Scientist: What surface does this nanobody cover on its target, a bacterial toxin?

Colleague: A patch of strands and loops bordered by helices, with greasy side chains among polar and charged ones. The structures and outcomes here are all computed by a model, and none has been confirmed experimentally.

Scientist: The target sequence is: MYLAIKFSKSAFKHGITEADIRMAFDNVLYDERLDDSDGEEYINARFLLIGFDRNANLLEILYNIIDENTIKVFHAMKCRNIYLPRIKYKEN

The starting nanobody is: QVQLQESGGGVVGPGGSLRLACAFSGRLSNDYVAAWFRQTPGEERDFVAAISGSGRRTSYGDFVEGRFTITRDNAKNTVNLQMNFLKPEDTADYYCAASGYDEGGHQENYWGQGTQVTVSS

Computed backbone of the complex, before any changes:
Amino acid sequence: MYLAIKFSKSAFKHGITEADIRMAFDNVLYDERLDDSDGEEYINARFLLIGFDRNANLLEILYNIIDENTIKVFHAMKCRNIYLPRIKYKEN
Amino acid sequence: QVQLQESGGGVVGPGGSLRLACAFSGRLSNDYVAAWFRQTPGEERDFVAAISGSGRRTSYGDFVEGRFTITRDNAKNTVNLQMNFLKPEDTADYYCAASGYDEGGHQENYWGQGTQVTVSS
Repeated sequence: MYLAIKFSKSAFKHGITEADIRMAFDNVLYDERLDDSDGEEYINARFLLIGFDRNANLLEILYNIIDENTIKVFHAMKCRNIYLPRIKYKEN
Repeated sequence: QVQLQESGGGVVGPGGSLRLACAFSGRLSNDYVAAWFRQTPGEERDFVAAISGSGRRTSYGDFVEGRFTITRDNAKNTVNLQMNFLKPEDTADYYCAASGYDEGGHQENYWGQGTQVTVSS
């Protein structure tokens, strides 16, 4: 569990509020490290989170881990259908 | 096109158990993520639990603390919430919700009417 969540400006361009993003982090349904190809340090890896806001919208959220206690969200929007297979078929 | 109907609410003493059920009028497929929310009058809705379409992934609000279990049976078109060790703080209207996508790829959300859970000493 991370102690702090920071936000870049891009996190809000699809109209998802900070409150909704924070709620999704409290009810993670699916998370995945996306960045297999870089081979870089862990702090550059991109992570996908899928969770609900309080109106039962599924949200897709992309973030980086900045340090042991901090993440930075750089993308949030209503979860697109392209991610549906991750939450209905994938075991882990 | 999907309708949800909750049942199983009622009055129970502290430490008691209740099992909520959510029946879907249409076929509950693995394309739908299901969830339970709860709400006390005058407060914002709280997340209780969610379960993926296959049933293999679950999530719980922090306040659940291992006391509730969400399950689903897609063949029976049902989602259930087993609630154990109930506390007065769990008193609320409980709502079932389901989220999926229409033919155009737009996310759609469906809600039940709610079922009241009252935990009283």

Numbering runs sequentially along each chain, without an antibody scheme. The first step makes the CDR2 substitutions A50T and S52I. Binder A50 rests on target F52, while S52 grazes target L29 and I87. What happens?

Colleague: Computed binding goes down, so the start remains the reference, our best design so far. Both new side chains reach target L29, but binder V33 and S59 lose it. The added bulk may displace existing contacts.

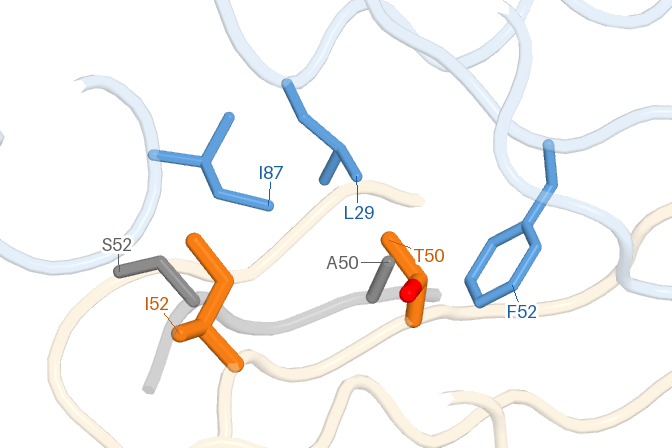
A50T and S52I beside target L29, F52 and I87, with old side chains gray, new ones orange and target residues blue. Only one of the repeated predictions is pictured each time, with dashes for its possible hydrogen bonds; the text counts only contacts that most of the models share.

Scientist: What about S52P with Y101K? Binder Y101, in CDR3, lies along target C79, R80, N81 and L84 and hydrogen-bonds to the C79 backbone.

Colleague: The pair is predicted to weaken binding and is dropped. P52 meets target I87, but K101 retains only N81. A flexible, charged lysine probably covers this patch less well than a ring.

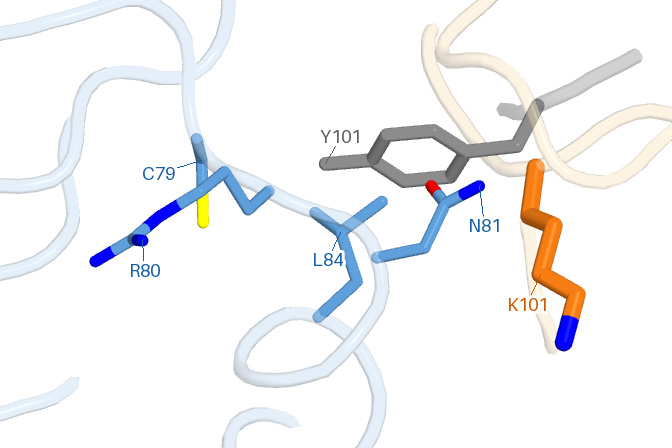
Y101K beside target C79, R80, N81 and L84.

Scientist: And G53W with R57Y in CDR2? G53 skims target I87; R57 touches target Y30 and N92 and bonds to the K90 and E91 backbone.

Colleague: Predicted binding is reduced, and the reference stays. W53 contacts target L84 and I87, and Y57 contacts L29, Y30 and I87. Losing the arginine's hydrogen bonds or accommodating tryptophan could outweigh that packing.

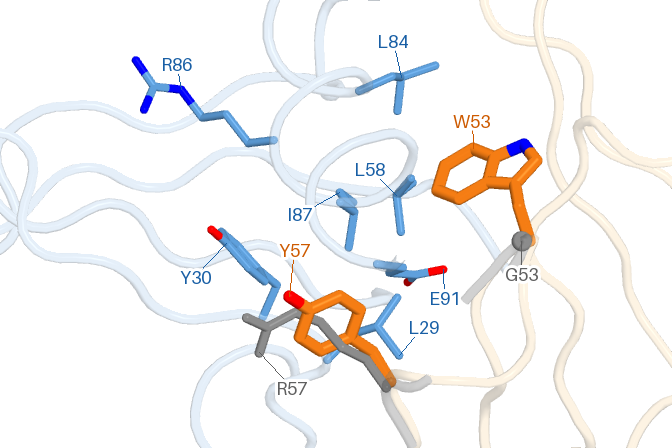
G53W and R57Y near target L29, Y30, L84, I87 and E91.

Scientist: Also in CDR2, take S54L and R56A. S54 brushes target K88, and R56 leans on target E91.

Colleague: Computed binding goes up, and this becomes the reference. L54 settles against target K88 and Y89, binder A56 against Y89 and K90, and binder S52 bonds to the I87 backbone. Nonpolar groups plausibly suit the ring and lysine stems there, though neither substitution is isolated.

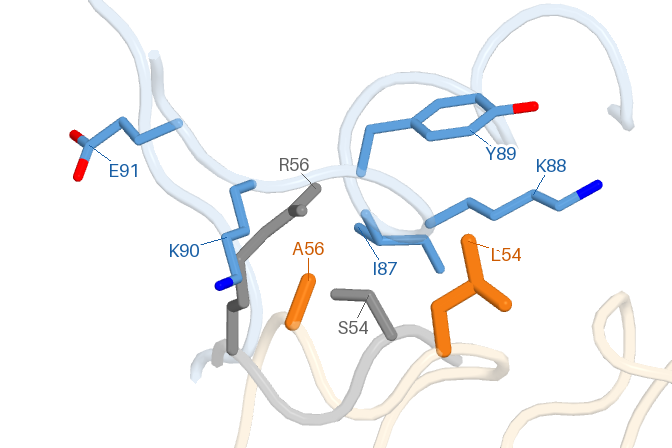
S54L and R56A along target K88, Y89, K90 and E91.

Scientist: In CDR3, what do Y101V and N109T do? Y101 spans the target's C79 patch, and N109 now hydrogen-bonds to target N57.

Colleague: Predicted binding is essentially unchanged, so neither is kept. V101 still touches target N81 and L84, and T109 bonds to the backbone of target A56. Valine may preserve enough nonpolar contact, or threonine may compensate.

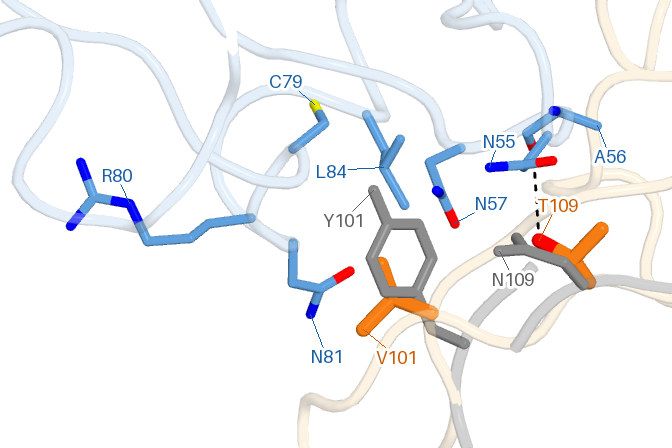
Y101V and N109T near target A56, N57, C79, N81 and L84.

Scientist: How about G53Q with E103D in CDR3? Neither original residue has a lasting target contact in this reference.

Colleague: They are predicted to strengthen binding and are carried forward. Q53 hydrogen-bonds to the target L84 backbone and lies against K88, while D103 stays out of contact. That points to glutamine's amide reaching the main chain, but only by inference.

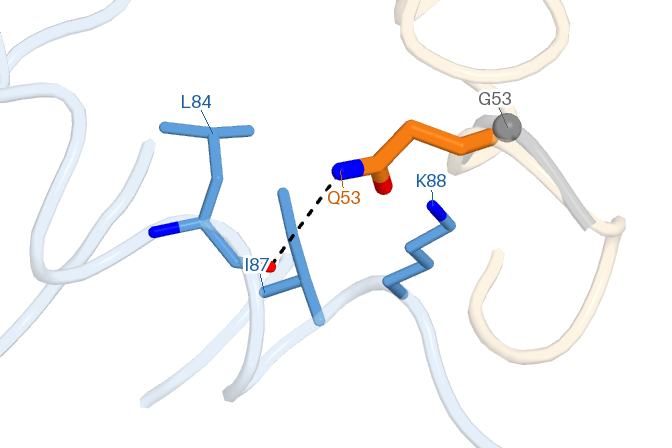
G53Q beside target L84, I87 and K88.

Scientist: Now R57Y comes with S99V in CDR3. R57 touches target L29, Y30 and I87, pairs with E32 and E91, and bonds to the R86 backbone. S99 touches target F52 and bonds to the target A56 backbone.

Colleague: This design is predicted to bind more tightly and becomes the reference. Y57 keeps L29, Y30 and I87 without the salt bridges, and V99 fits against target F52 and L58. Since R57Y was earlier part of a losing pair, valine in that greasy spot may be the main help.

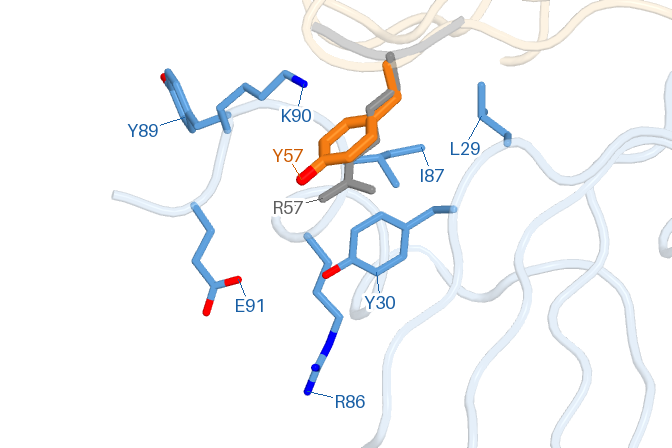
R57Y near target L29, Y30, R86, I87 and E91.

Scientist: What of T58I and N109V? T58, in CDR2, grazes target V28 and L29. N109 touches target A56 and bonds to N57 and the N55 backbone.

Colleague: Computed binding holds about level, and the reference stands. I58 remains peripheral, while V109 keeps target A56 but forms neither hydrogen bond. Those bonds seem dispensable, perhaps because water can replace them.

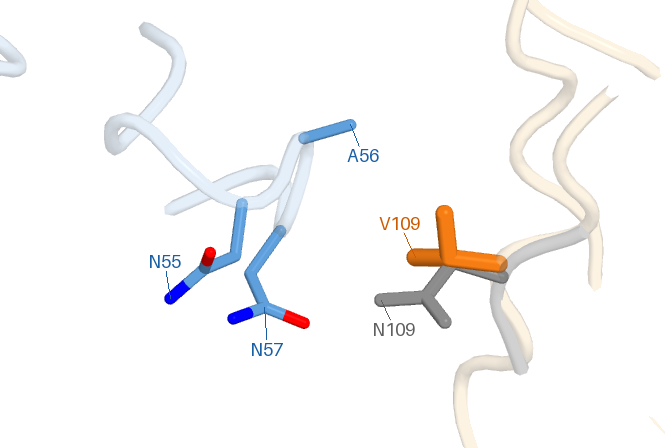
N109V beside target N55, A56 and N57.

Scientist: Consider Y57D and V99L. Y57 covers target L29, Y30 and I87, and V99 sits against target F52 and L58.

Colleague: They are predicted to destabilize the complex greatly and are discarded. D57 hardly reaches the target, and L99 trades F52 for target N57. A short carboxylate likely suits the hydrophobic patch poorly, and leucine may be the wrong shape.

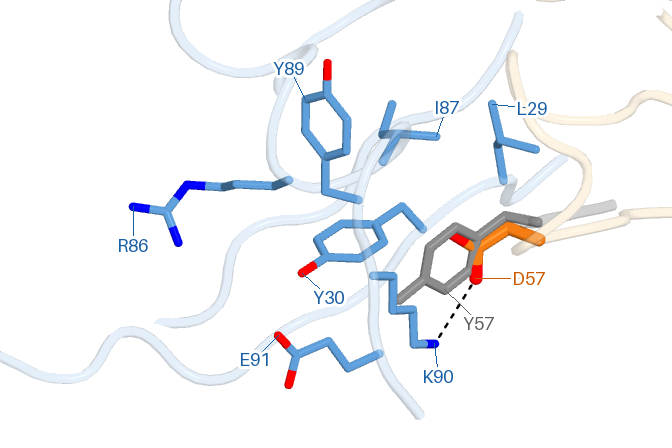
Y57D near target L29, Y30, I87 and K90.

Scientist: And A97L with Y101G, both in CDR3? A97 just reaches target A56, while Y101 covers target C79, R80, N81 and L84.

Colleague: Predicted binding is reduced, so we keep the reference. L97 reaches target F52, but G101 gives up nearly all its contact, and framework R45 loses its bonds to target R54 and N55. Leucine may nudge the framework away while glycine leaves a gap.

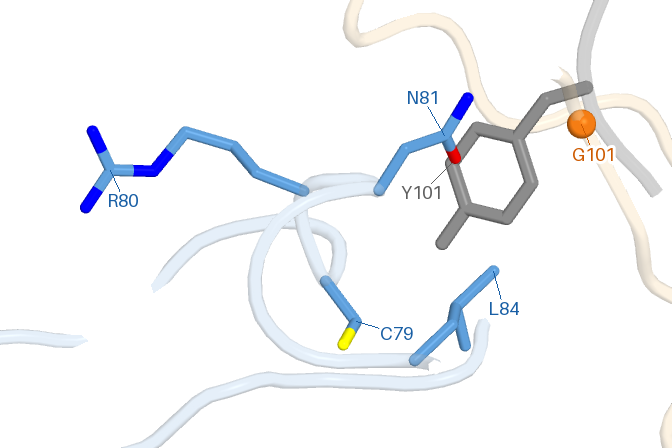
Y101G beside target C79, R80, N81 and L84.

Scientist: In CDR2, take L54V and S59P. L54 touches target K88 and Y89; S59 touches L29 and hydrogen-bonds to the target backbone at N27 and V28.

Colleague: Computed binding goes down, and both are set aside. V54 keeps the same partners, while P59 rests on V28 and L29 with no hydrogen bonds. Proline has neither a hydroxyl nor a backbone NH, which may explain the cost.

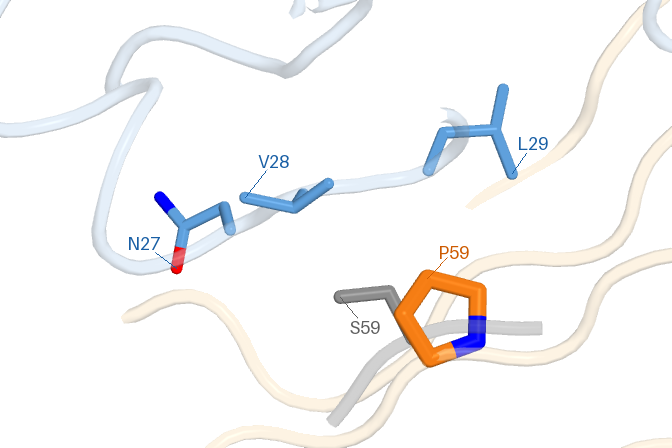
S59P beside target N27, V28 and L29.

Scientist: What about N30S and A34M in CDR1? N30 only brushes target K88, and A34 target F52.

Colleague: Predicted binding is much the same, with no new reference. S30 still skims K88 and M34 makes no consistent contact, so both positions probably contribute little to the interface.

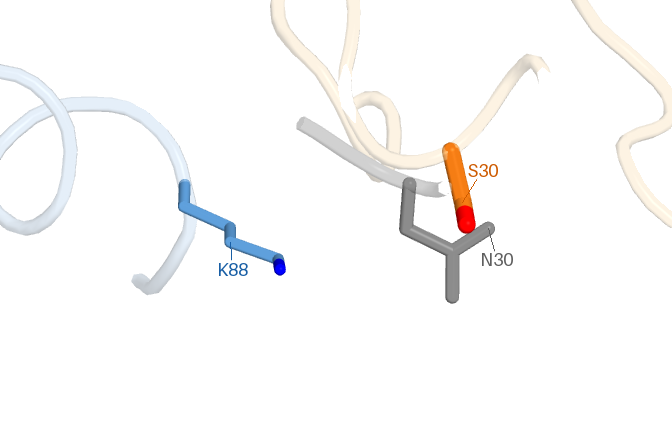
N30S near target K88.

Scientist: Suppose Y57R comes with N109T. Y57 lies on target L29, Y30 and I87, and N109 on the N55 to N57 stretch.

Colleague: Computed binding shows no clear change, and the reference holds. R57 covers the same three residues and adds a salt bridge to target E32; T109 bonds to the target A56 backbone. Arginine's long stem can apparently replace the ring, further hinting that V99 drove the earlier gain.

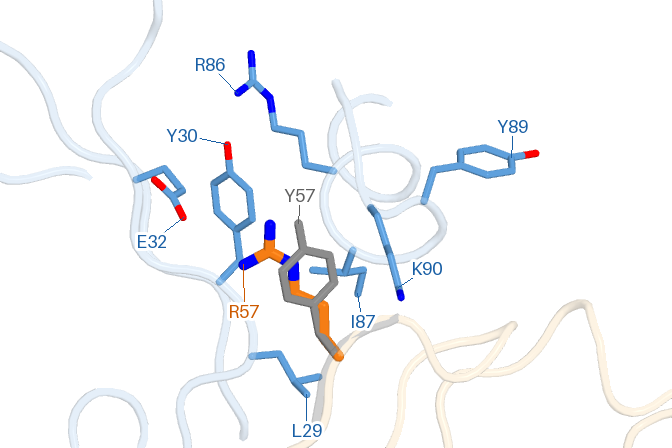
Y57R near target L29, Y30, E32 and I87.

Scientist: And A35Y with V99A? Both A35, in CDR1, and V99 touch target F52, and V99 also touches L58.

Colleague: Predicted binding is sharply reduced, and the pair is rejected. The model finds no reliable placement for this binder, so contacts cannot explain it. Tyrosine might collide with F52, and alanine might leave a cavity.

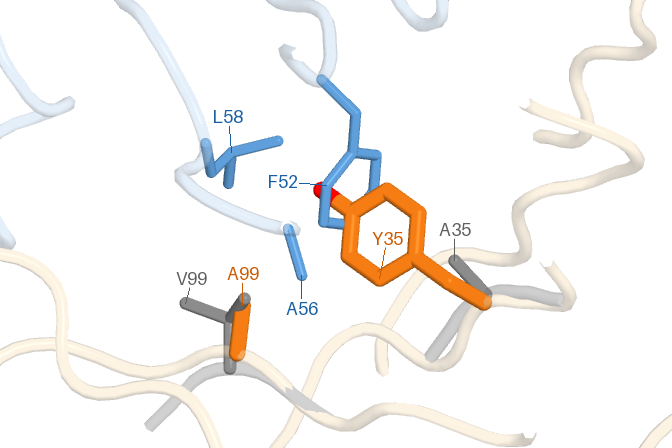
A35Y and V99A, laid onto the reference pose, near target F52, A56 and L58.

Scientist: What do Q53H and L54S do? Q53 bonds to the target L84 backbone and touches K88, and L54 lies against K88 and Y89.

Colleague: They are predicted to weaken binding, leaving the reference in place. H53 touches target I87 and K88 but lacks the L84 bond. S54 bonds to the K88 backbone but abandons Y89. That new bond seemingly cannot cover the two losses.

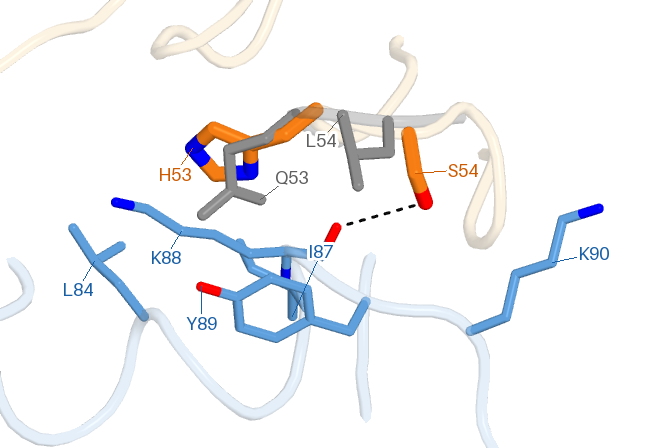
Q53H and L54S near target L84, I87, K88 and Y89.

Scientist: How about V33Y and S59A? V33, in CDR1, touches target F52, and S59 bonds to the target N27 and V28 backbone.

Colleague: Computed binding goes down steeply, and neither is kept. Y33 contacts target L58, L84 and I87 instead of F52, and A59 touches N27 and L29 without hydrogen bonding. Binder F37 also loses F52, and Q53 its L84 bond, suggesting the large ring pries the surfaces apart.

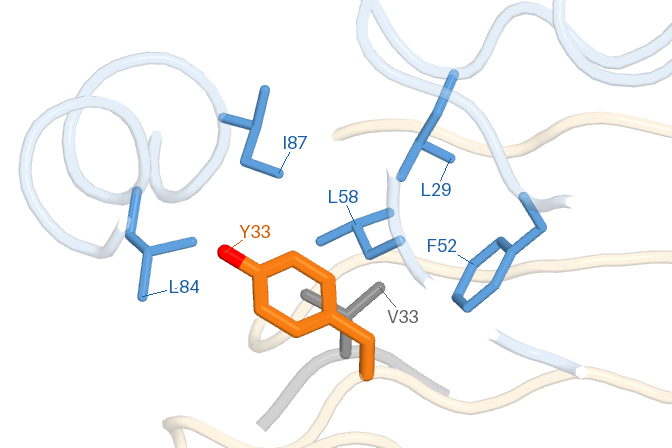
V33Y near target F52, L58, L84 and I87.

Scientist: Take Y57L and V99I. Y57 has target L29, Y30 and I87 as partners, and V99 has F52 and L58.

Colleague: This variant is predicted to bind more weakly and is dropped. L57 exchanges L29 for target K90, and I99 exchanges L58 for target A56. Both remain hydrophobic, so shape probably matters as well.

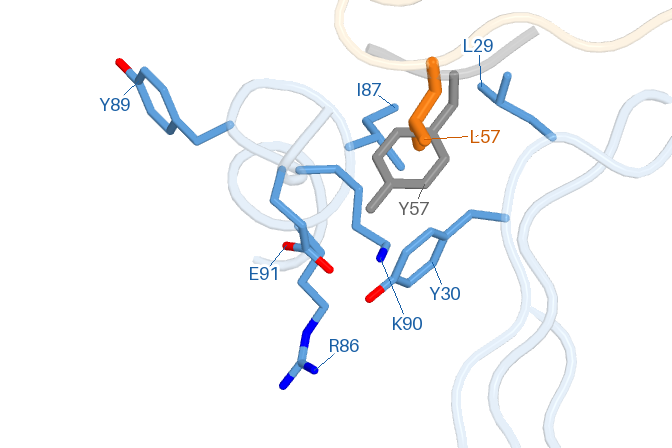
Y57L near target L29, Y30, I87 and K90.

Scientist: What about T58M with N109Y? T58 skims target V28 and L29, while N109 touches target A56 and bonds to N55 and N57.

Colleague: They are predicted to destabilize the complex, so the reference stays. M58 is still marginal, and Y109 touches target A56 and bonds to N57 and K78, though no longer N55. These contacts don't readily explain the loss.

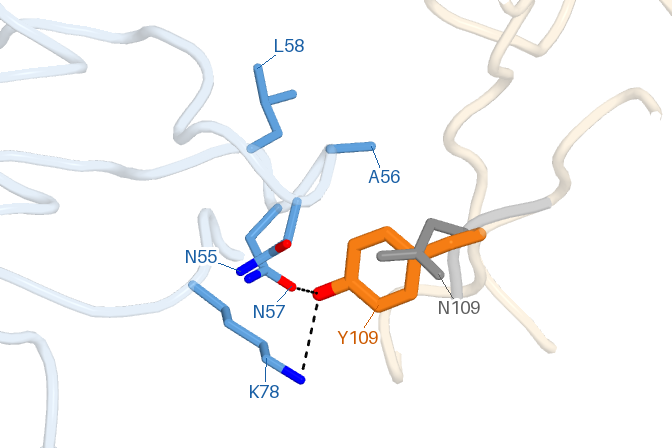
N109Y near target N55, A56, N57 and K78.

Scientist: And Q53W with Y57V? Q53 engages the target L84 backbone and K88, and Y57 covers L29, Y30 and I87.

Colleague: Predicted binding is greatly reduced, and both are discarded. W53 only grazes target K88, while V57 touches L29, I87 and K90 but misses Y30. Tryptophan presumably cannot reproduce glutamine's hydrogen bond, and valine looks too short.

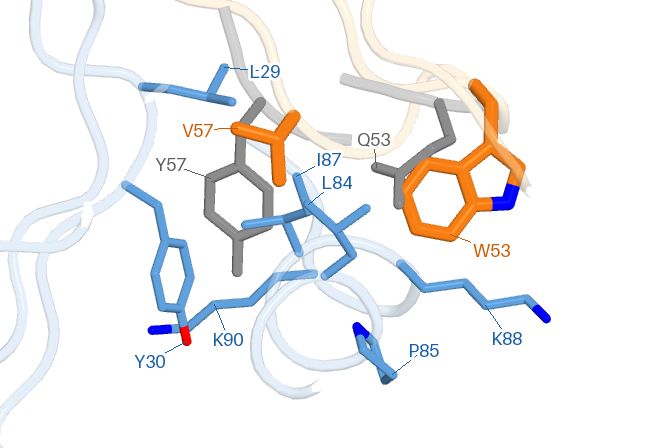
Q53W and Y57V near target L29, Y30, L84, I87 and K88.

Scientist: Which design comes out best overall?

Colleague: The one carrying G53Q, S54L, R56A, R57Y, S99V and E103D. It is predicted to bind much more tightly than the start, with a confidently modelled interface.

Its sequence is: QVQLQESGGGVVGPGGSLRLACAFSGRLSNDYVAAWFRQTPGEERDFVAAISQLGAYTSYGDFVEGRFTITRDNAKNTVNLQMNFLKPEDTADYYCAAVGYDDGGHQENYWGQGTQVTVSS

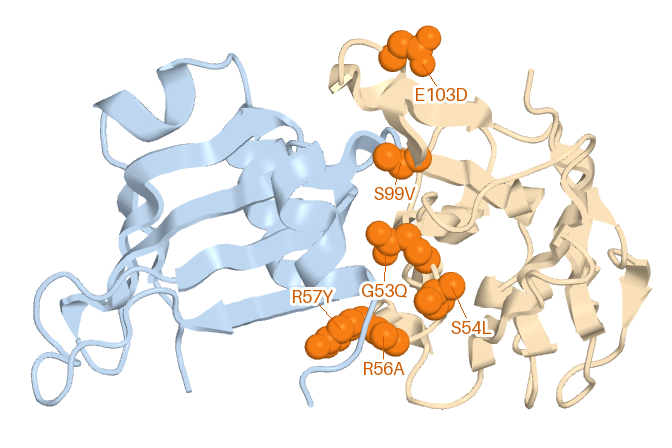
The whole final complex, with the target pale blue, the binder pale orange and side chains that differ from the start as orange spheres.

Scientist: So what does this target want from a binder?

Colleague: The predictions favor a close nonpolar fit around target F52 and L58, with binder V33, A35 and A50 staying small and valine at 99. Framework F37 and F47 flank F52, while binder E44 and R45 hold target R54 and N55.

In CDR2, they favor glutamine at 53 and serine at 59 for bonding to the target backbone, and leucine at 54 and alanine at 56 against target K88 to K90. Position 57 suits tyrosine or arginine, large enough to span target L29, Y30 and I87. In CDR3, Y101 and Q107 engage the region around target C79, though valine seems tolerable at 101, as do threonine and valine at 109.

Because substitutions came in pairs, individual blame is uncertain. Still, the predictions argue against aromatic bulk at binder positions 33, 35 and 53, short or acidic side chains at 57, removing the hydroxyl at 59, resizing V99, and lysine or glycine at 101.